User: The target is a DUF4410 domain-containing protein from Pseudomonadota.

Target sequence: MRIRYLLAGAAVFAFAAPAWAQSTPVSFSAEFQTSLEEDLGVREGEVLRTAVTEAIAHELGQRGISSQGLSIDVTIVDAEPNRPTMQQLFDEPSLDSSSISIGGAELRAVLHNASGQTSEVTHRRYNHSLADLNGPASTWTEARRAIRQFAVKVADAYVATPR

Starting binder: QYNLSPFNEVSVRAIIKKIGLKIKEVMVKNENGIVVIAIELKKEDVSEKKKEQIIEEFEKLGKKIHPKVKVKVKFFPDGDDIFVRVVVR

Here is the predicted structure of the unmutated complex.
């Protein structure tokens, strides 16, 4: 029997149909969902989902864009922490949060305007090396930076899209 | 070696509530004679005095079992949160 999980990280956004940005659905790729469940901890998914929705709302608000009639379906394709998550600290008692790793994220959005047109935004940002981290790193420092840059792209794409 | 069952989720939640802190998340496992506890708290709620209280209460629970029970408490700040890890053996 071939059970094709049609939602292999790419189709999950089809579930959400909100009328404005506050209900912007955020889904995870199959690979990232697996890493949340098996390594990072499922609670980190909610942390990153909130970061995405808040960043997009902020950038739209900065441009005076009404959320009415806008639908944004986001997929977090991947995210890597700069410091251990709570789940990782729990799973490995000898692990020290002074350990710093290359982090970042990869994100994709599909924007649906009121006329039914769509556009796609992708963004990928990771540290090149540990020397790229300035100041105190948190669990999601570079991923949060990637998310902020992504939100700028999403808002710019909306402004640039013909109505 | 020691019966570490007093380090369970119910007792952990009770300790943190007694200190006056709100738990966002807690995990407890007891495996191979070692207990690991992870607690998520809001960083703004956890002063240095509260950290001392957390250490004191978990150490007191360990001593209640036996004076040789070792309790190690570490704090891991992370943005607006702080994680507490307690290792008991």
């Amino acid at each position: 029997m071939r059970i094709r999980y049609l939602l292999a990280g790419a189709a999950v956004f089809a579930f959400a149909a909100p009328a404005w940005a506050q209900s912007t659905p955020v889904s995870f790729s199959a690979e990232f969902q697996t890493s949340l469940e098996e390594d990072l901890g499922v609670r980190e998914g909610e942390v990153l989902r909130t970061a995405v929705t808040e960043a997009i709302a902020h950038e739209l608000g900065q441009r005076g864009i009404s959320s009415q009639g806008l639908s944004i379906d986001v997929t977090i394709v991947d995210a890597e922490p700069n410091r251990p998550t709570m789940q990782q600290l729990f799973d490995e008692p000898s692990l020290d949060s002074s350990s710093i790793s290359i982090g970042g994220a990869e994100l994709r959005a599909v924007l649906h305007n009121a006329s039914g047109q769509t556009s796609e935004v992708t963004h990928r940002r990771y540290n090149h090396s540990l020397a790229d981290l300035n100041g105190p790193a948190s669990t999601w420092t570079e991923a949060r930076r990637a998310i902020r840059q992504f939100a700028v792209k999403v808002a710019d794409a909306y402004v640039a899209t013909p109505r | 070696q020691y019966n570490l069952s007093p380090f369970n989720e119910v007792s952990v939640r009770a300790i943190i509530k007694k200190i006056g802190l709100k738990i966002k998340e807690v995990m407890v496992k007891n495996e191979n004679g070692i207990v690991v506890i992870a607690i998520e708290l809001k960083k703004e709620d956890v002063s240095e005095k509260k950290k001392e209280q957390i250490i004191e209460e978990f150490e007191k629970l360990g001593k209640k079992i036996h004076p040789k029970v070792k309790v190690k408490v570490k704090f891991f700040p992370d943005g607006d949160d702080i994680f507490v890890r307690v290792v008991v053996r």

Model: All structures and binding outcomes here are predicted rather than measured.

User: Would Met27Val/Phe76Tyr in the binder help or hurt the interaction?

Model: Hurt, badly, by prediction. In the starting binder, Met27 on strand 1 rests against target Met86, Gln87 and Phe90, and Phe76 on strand 3 against target Leu89 and Ser97. Valine shortens the reach and tyrosine adds a hydroxyl, but the variant has no reliable placement, and either could be responsible.

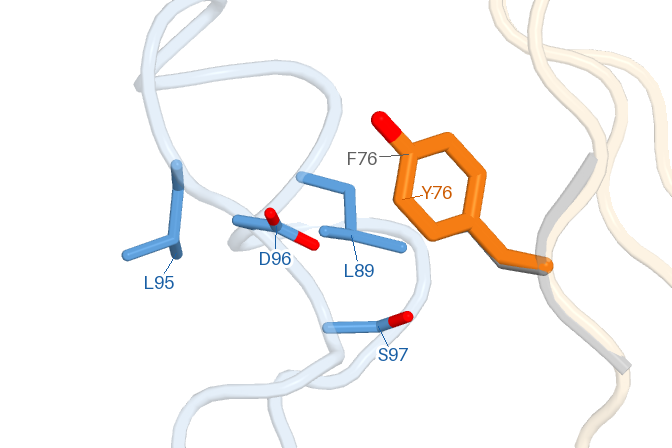
Phe76Tyr overlaid on the earlier pose near target Leu89 and Ser97, with the old side chain gray, the new orange and target residues blue. Only one of the repeated predictions is pictured each time, with dashes for its possible hydrogen bonds; the discussion ignores those that don't recur across predictions.

User: Is Lys74Ala/Arg85Ala a poorer binder than the parent sequence, our best so far?

Model: Yes, far poorer in the model, with no dependable pose. Binder Lys74 only grazes target Asp96, whereas Arg85 on strand 4 hydrogen-bonds to the target backbone at Leu89, Pro93 and Leu95. Losing those bonds is a plausible cause, though this trial doesn't isolate it.

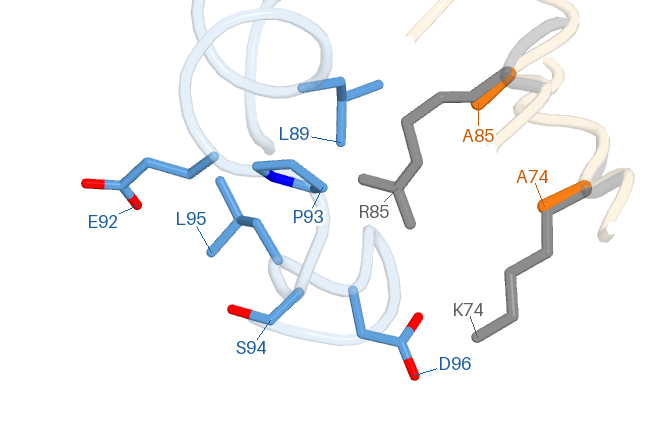
Lys74Ala/Arg85Ala overlaid on the earlier pose near target Leu89, Pro93, Leu95 and Asp96.

User: Is Ala38Val/Phe83Trp likely to strengthen binding?

Model: Yes, a gain is predicted, and this becomes the parent sequence. On binder strand 2, Val38 meets target Met86 and Phe90, as alanine did. On strand 4, Trp83 keeps phenylalanine's contact with target Met86 and adds Thr85 and Leu89. Binder Lys29 also gains a hydrogen bond to the target's Phe90 backbone. Together, the larger side chains probably cover this hydrophobic helix better.

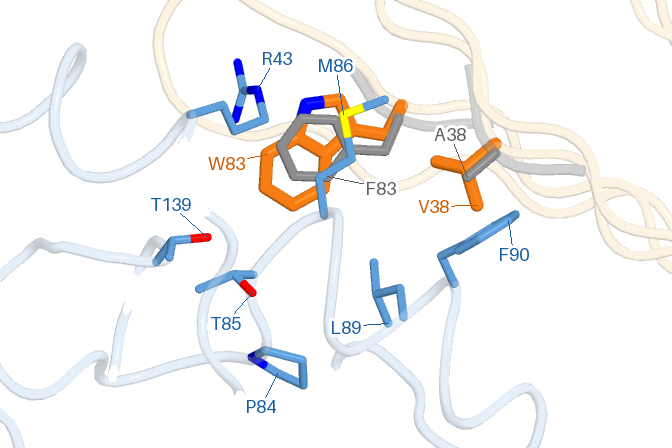
Ala38Val/Phe83Trp with target Thr85, Met86, Leu89 and Phe90.

User: Does Gln1Ser reduce binding?

Model: No, predicted binding holds. Neither residue at this loop position steadily touches the target, and the parent sequence stays.

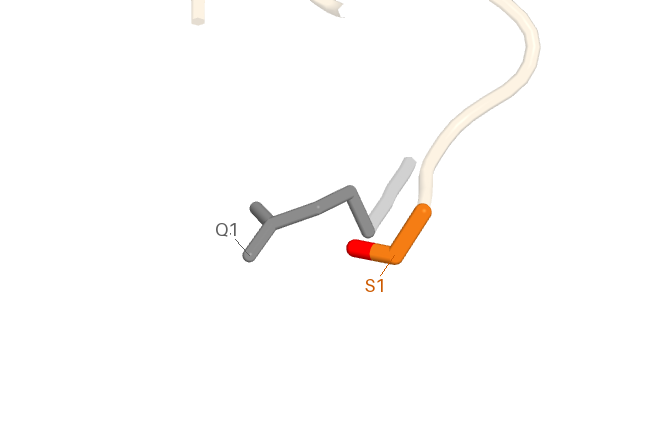
Gln1Ser, with no target residue close enough to show.

User: Does Arg85Tyr push affinity up or down?

Model: Down, sharply, in the prediction. Tyrosine leans on target Leu89 and bonds to the Glu92 and Pro93 backbone, but lacks arginine's bonds to Leu89 and Leu95. Binder Met27 also loses target Gln87. One hydroxyl probably cannot replace arginine's several hydrogen-bond donors.

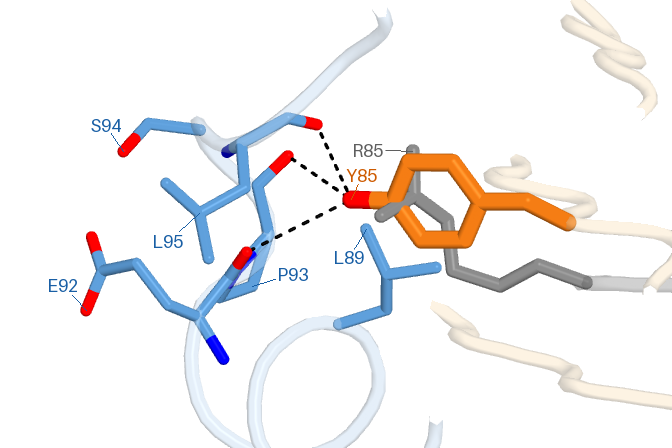
Arg85Tyr with target Leu89, Glu92, Pro93 and Leu95.

User: Does Phe76Tyr/Trp83Asn bind more tightly than the parent sequence?

Model: No, much less tightly, as computed, and its placement is uncertain. Binder Phe76 had contacted target Leu89, Asp96 and Ser97, while Trp83 covered target Thr85, Met86 and Leu89. Small, polar asparagine seems a poor replacement for that cover, though the tyrosine may also hurt.

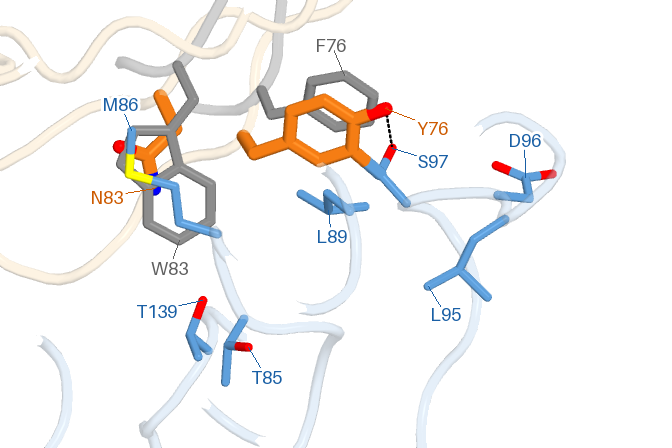
Phe76Tyr/Trp83Asn with target Thr85, Met86, Leu89 and Ser97.

User: Would Val38Leu/Phe76Trp help or hurt?

Model: It is expected to hurt greatly. Binder Leu38 retains target Met86 and Phe90, and Trp76 retains target Leu89 and Ser97 but not Asp96. Despite gains at target Glu92 and Pro93, other contacts go, including binder Glu25's salt bridge to target Arg43. The added bulk may shift the fit.

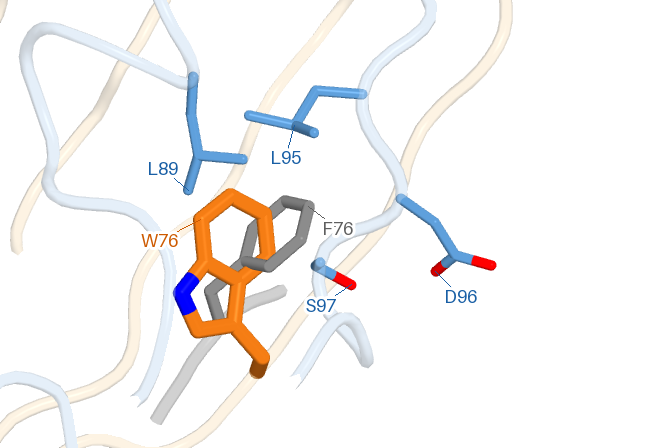
Phe76Trp with target Leu89, Leu95, Asp96 and Ser97.

User: Is Lys29Glu a poorer binder than the parent sequence?

Model: Yes, far poorer by prediction, with no trustworthy arrangement. Lys29 on binder strand 1 lies against target Phe90 and donates a hydrogen bond to its backbone. Glutamate cannot donate that bond and might repel nearby target Asp91.

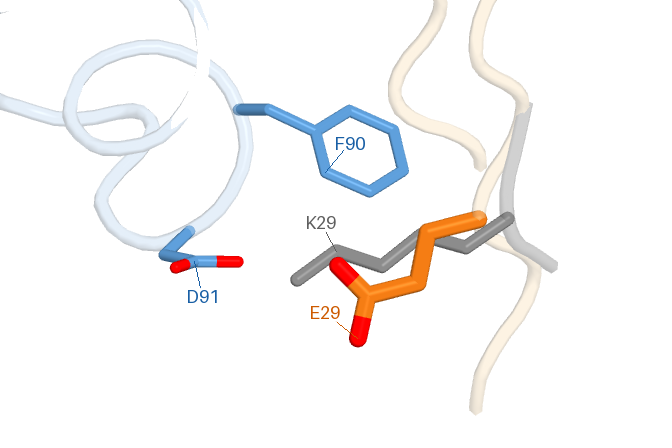
Lys29Glu overlaid on the earlier pose near target Phe90 and Asp91.

User: Is Ile39Lys likely to strengthen binding?

Model: No, modelled binding is much weaker, and no clear pose emerges. Ile39 on binder strand 2 only brushes target Met86, so contacts don't explain this. A charge here might disturb the binder's own fold.

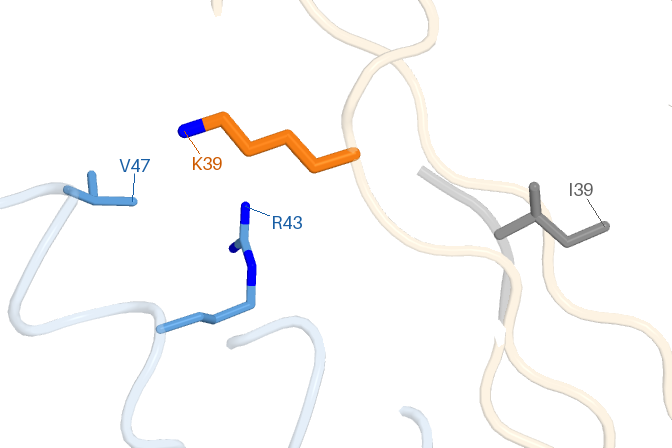
Ile39Lys overlaid on the earlier pose near target Arg43 and Val47.

User: Does Glu25Trp reduce binding?

Model: No, computed binding holds, and the parent sequence stays. On binder strand 1, tryptophan trades the salt bridge with target Arg43 for packing against it, while still touching target Met86. The exchange seems roughly even.

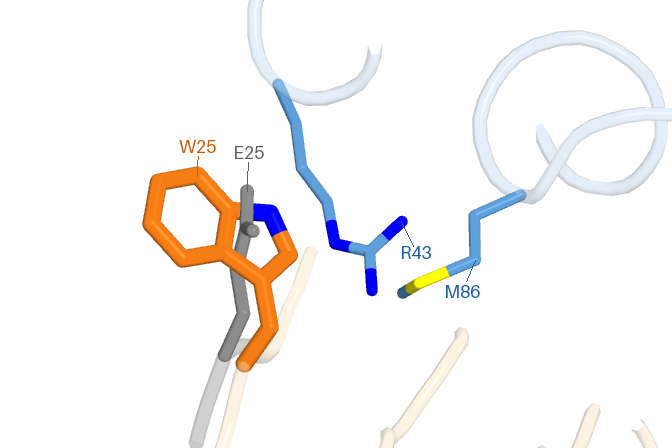
Glu25Trp with target Arg43 and Met86.

User: I'd welcome your opinion on whether Asp78Gly/Arg85Val pushes affinity up or down.

Model: Down, the model indicates. Glycine on binder strand 3 gives up aspartate's hydrogen bonds to target Thr139, while valine loses arginine's backbone bonds and hardly reaches target Pro93. New hydrogen bonds, from binder Lys74 to target Pro93 and binder Pro77 to target Arg83, may cushion the loss.

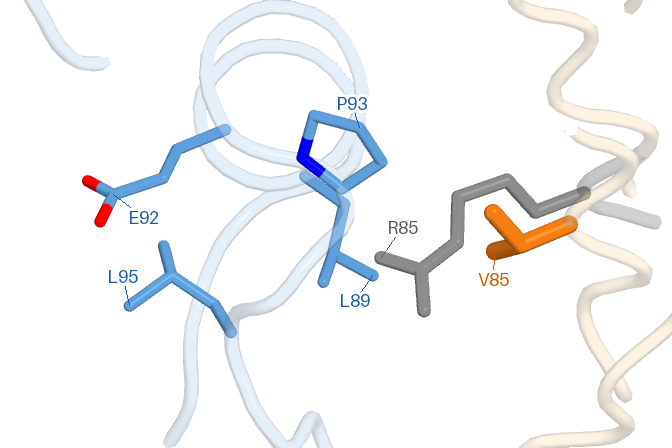
Arg85Val with target Leu89, Glu92, Pro93 and Leu95.

User: Does Gln1Ser/Lys72Glu bind more tightly than the parent sequence?

Model: Yes, more tightly by prediction, so both substitutions carry forward. Neither position steadily contacts the target before or after, and binder Arg85 even loses its bond to target Leu89, so contacts leave the gain unexplained. Gln1Ser alone is neutral, which points to Lys72Glu on strand 3.

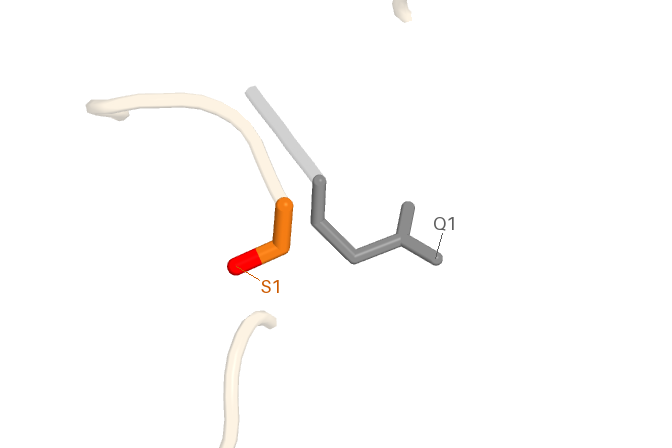
Gln1Ser, with no target residue within drawing range.

User: Would Asp78Thr help or hurt?

Model: Help, in the model, and it joins the parent sequence. Threonine keeps aspartate's hydrogen bonds to the backbone and side chain of target Thr139. Binder Trp83 now reaches that residue too, while binder Phe76 leaves target Ser97. An uncharged partner may settle against this loop more easily.

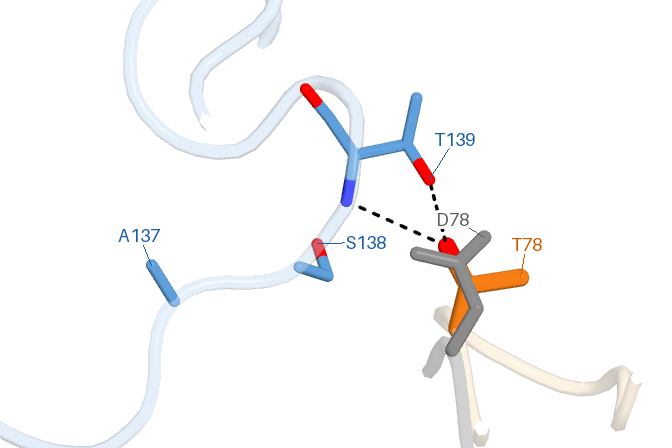
Asp78Thr with target Ala137, Ser138 and Thr139.

User: Is Glu25Trp/Trp83Gln a poorer binder than this parent sequence?

Model: Yes, it is predicted to be far poorer and cannot be placed reliably. Binder Glu25 had paired with target Arg43, and Trp83 had covered target Thr85, Met86, Leu89 and Thr139. Since an earlier parent tolerates Glu25Trp, losing the large ring at 83 is the likelier cause.

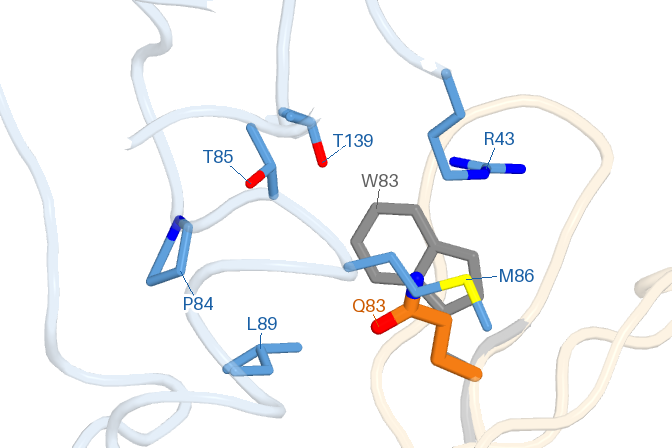
Trp83Gln overlaid on the earlier pose near target Thr85, Met86, Leu89 and Thr139.

User: Is Val38Phe likely to strengthen binding?

Model: No, predicted binding falls steeply. Phenylalanine adds target Leu89 to valine's Met86 and Phe90, and binder Lys29 gains a salt bridge to target Asp91. However, binder Thr78 loses its bonds to target Thr139, and binder Met27 loses target Gln87. The ring may wedge the partners out of alignment.

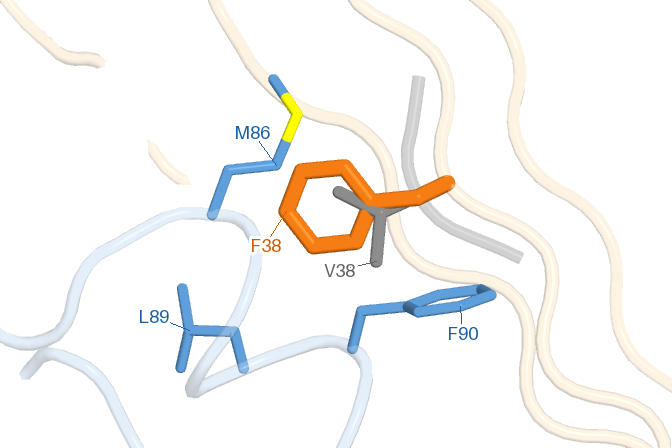
Val38Phe with target Met86, Leu89 and Phe90.

User: Does Lys74Asn reduce binding?

Model: No, modelled binding is about the same, so the parent sequence stands. Lysine on binder strand 3 only skims target Asp96 and asparagine makes no lasting contact, so little seems at stake.

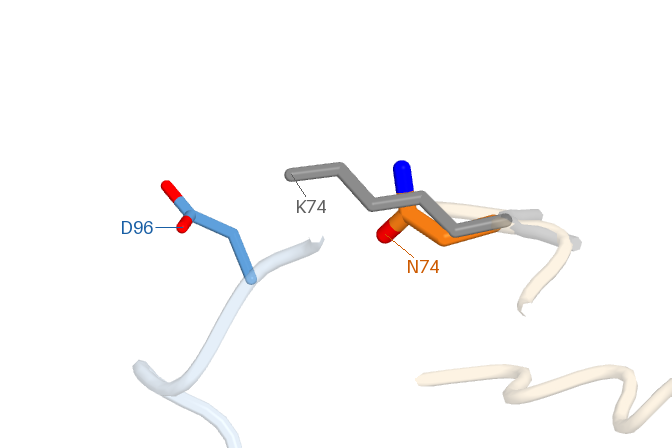
Lys74Asn with target Asp96.

User: Does Met27Tyr/Val87Phe move affinity up or down?

Model: Far down, as computed. Binder Tyr27 keeps target Met86 and Phe90 but drops Gln87 and hydrogen-bonds to Arg43. Phe87 on binder strand 4 presses on target Pro93, which valine scarcely reached. Despite further new contacts, binder Glu25 loses its salt bridge and binder Lys29 its bond to target Phe90. The rings may together distort the fit.

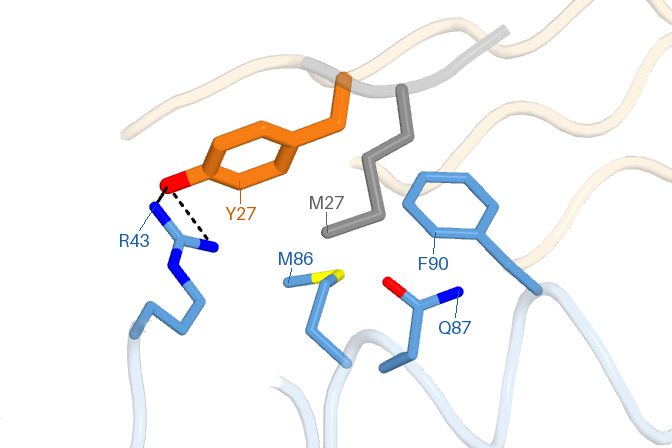
Met27Tyr with target Arg43, Met86, Gln87 and Phe90.

User: Which design comes out best, and what does this target want?

Model: The best carries Gln1Ser/Ala38Val/Lys72Glu/Asp78Thr/Phe83Trp. Its predicted binding is far better than the start's, with a confidently modelled interface.

Final binder: SYNLSPFNEVSVRAIIKKIGLKIKEVMVKNENGIVVIVIELKKEDVSEKKKEQIIEEFEKLGKKIHPKVKVEVKFFPTGDDIWVRVVVR

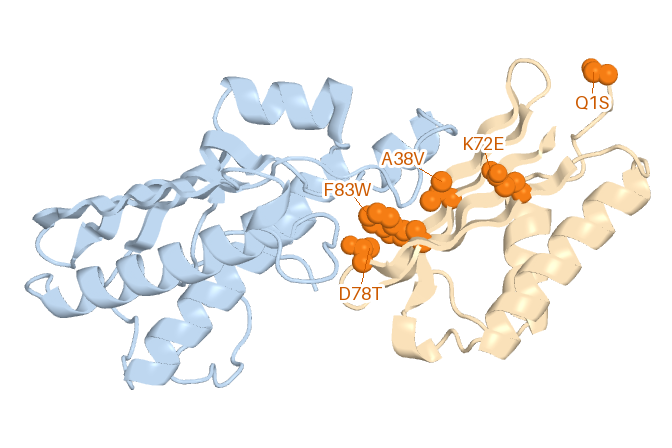
The final complex, with the target pale blue, the binder pale orange and side chains that differ from the start as orange spheres.

The predictions favor a fitted hydrophobic surface over target Met86, Leu89, Phe90 and Pro93. On the binder, that means flexible Met27, compact Val36 and Val38, aromatic Phe76 and broad Trp83. They also favor polar anchors: binder Lys29 and Arg85 donating hydrogen bonds to the target backbone, and neutral Thr78 pairing with target Thr139. Binder Glu25 and Glu40 form salt bridges with target Arg43, though position 25 also accepts tryptophan. Without any steady target contact, binder Glu72 appears helpful.

On the binder, the predictions argue against phenylalanine at 38, glutamate at 29, lysine at 39 and replacing Arg85. Smaller polar residues at 83 and substitutions at 27 or 76 also look risky, although that evidence comes only from paired substitutions.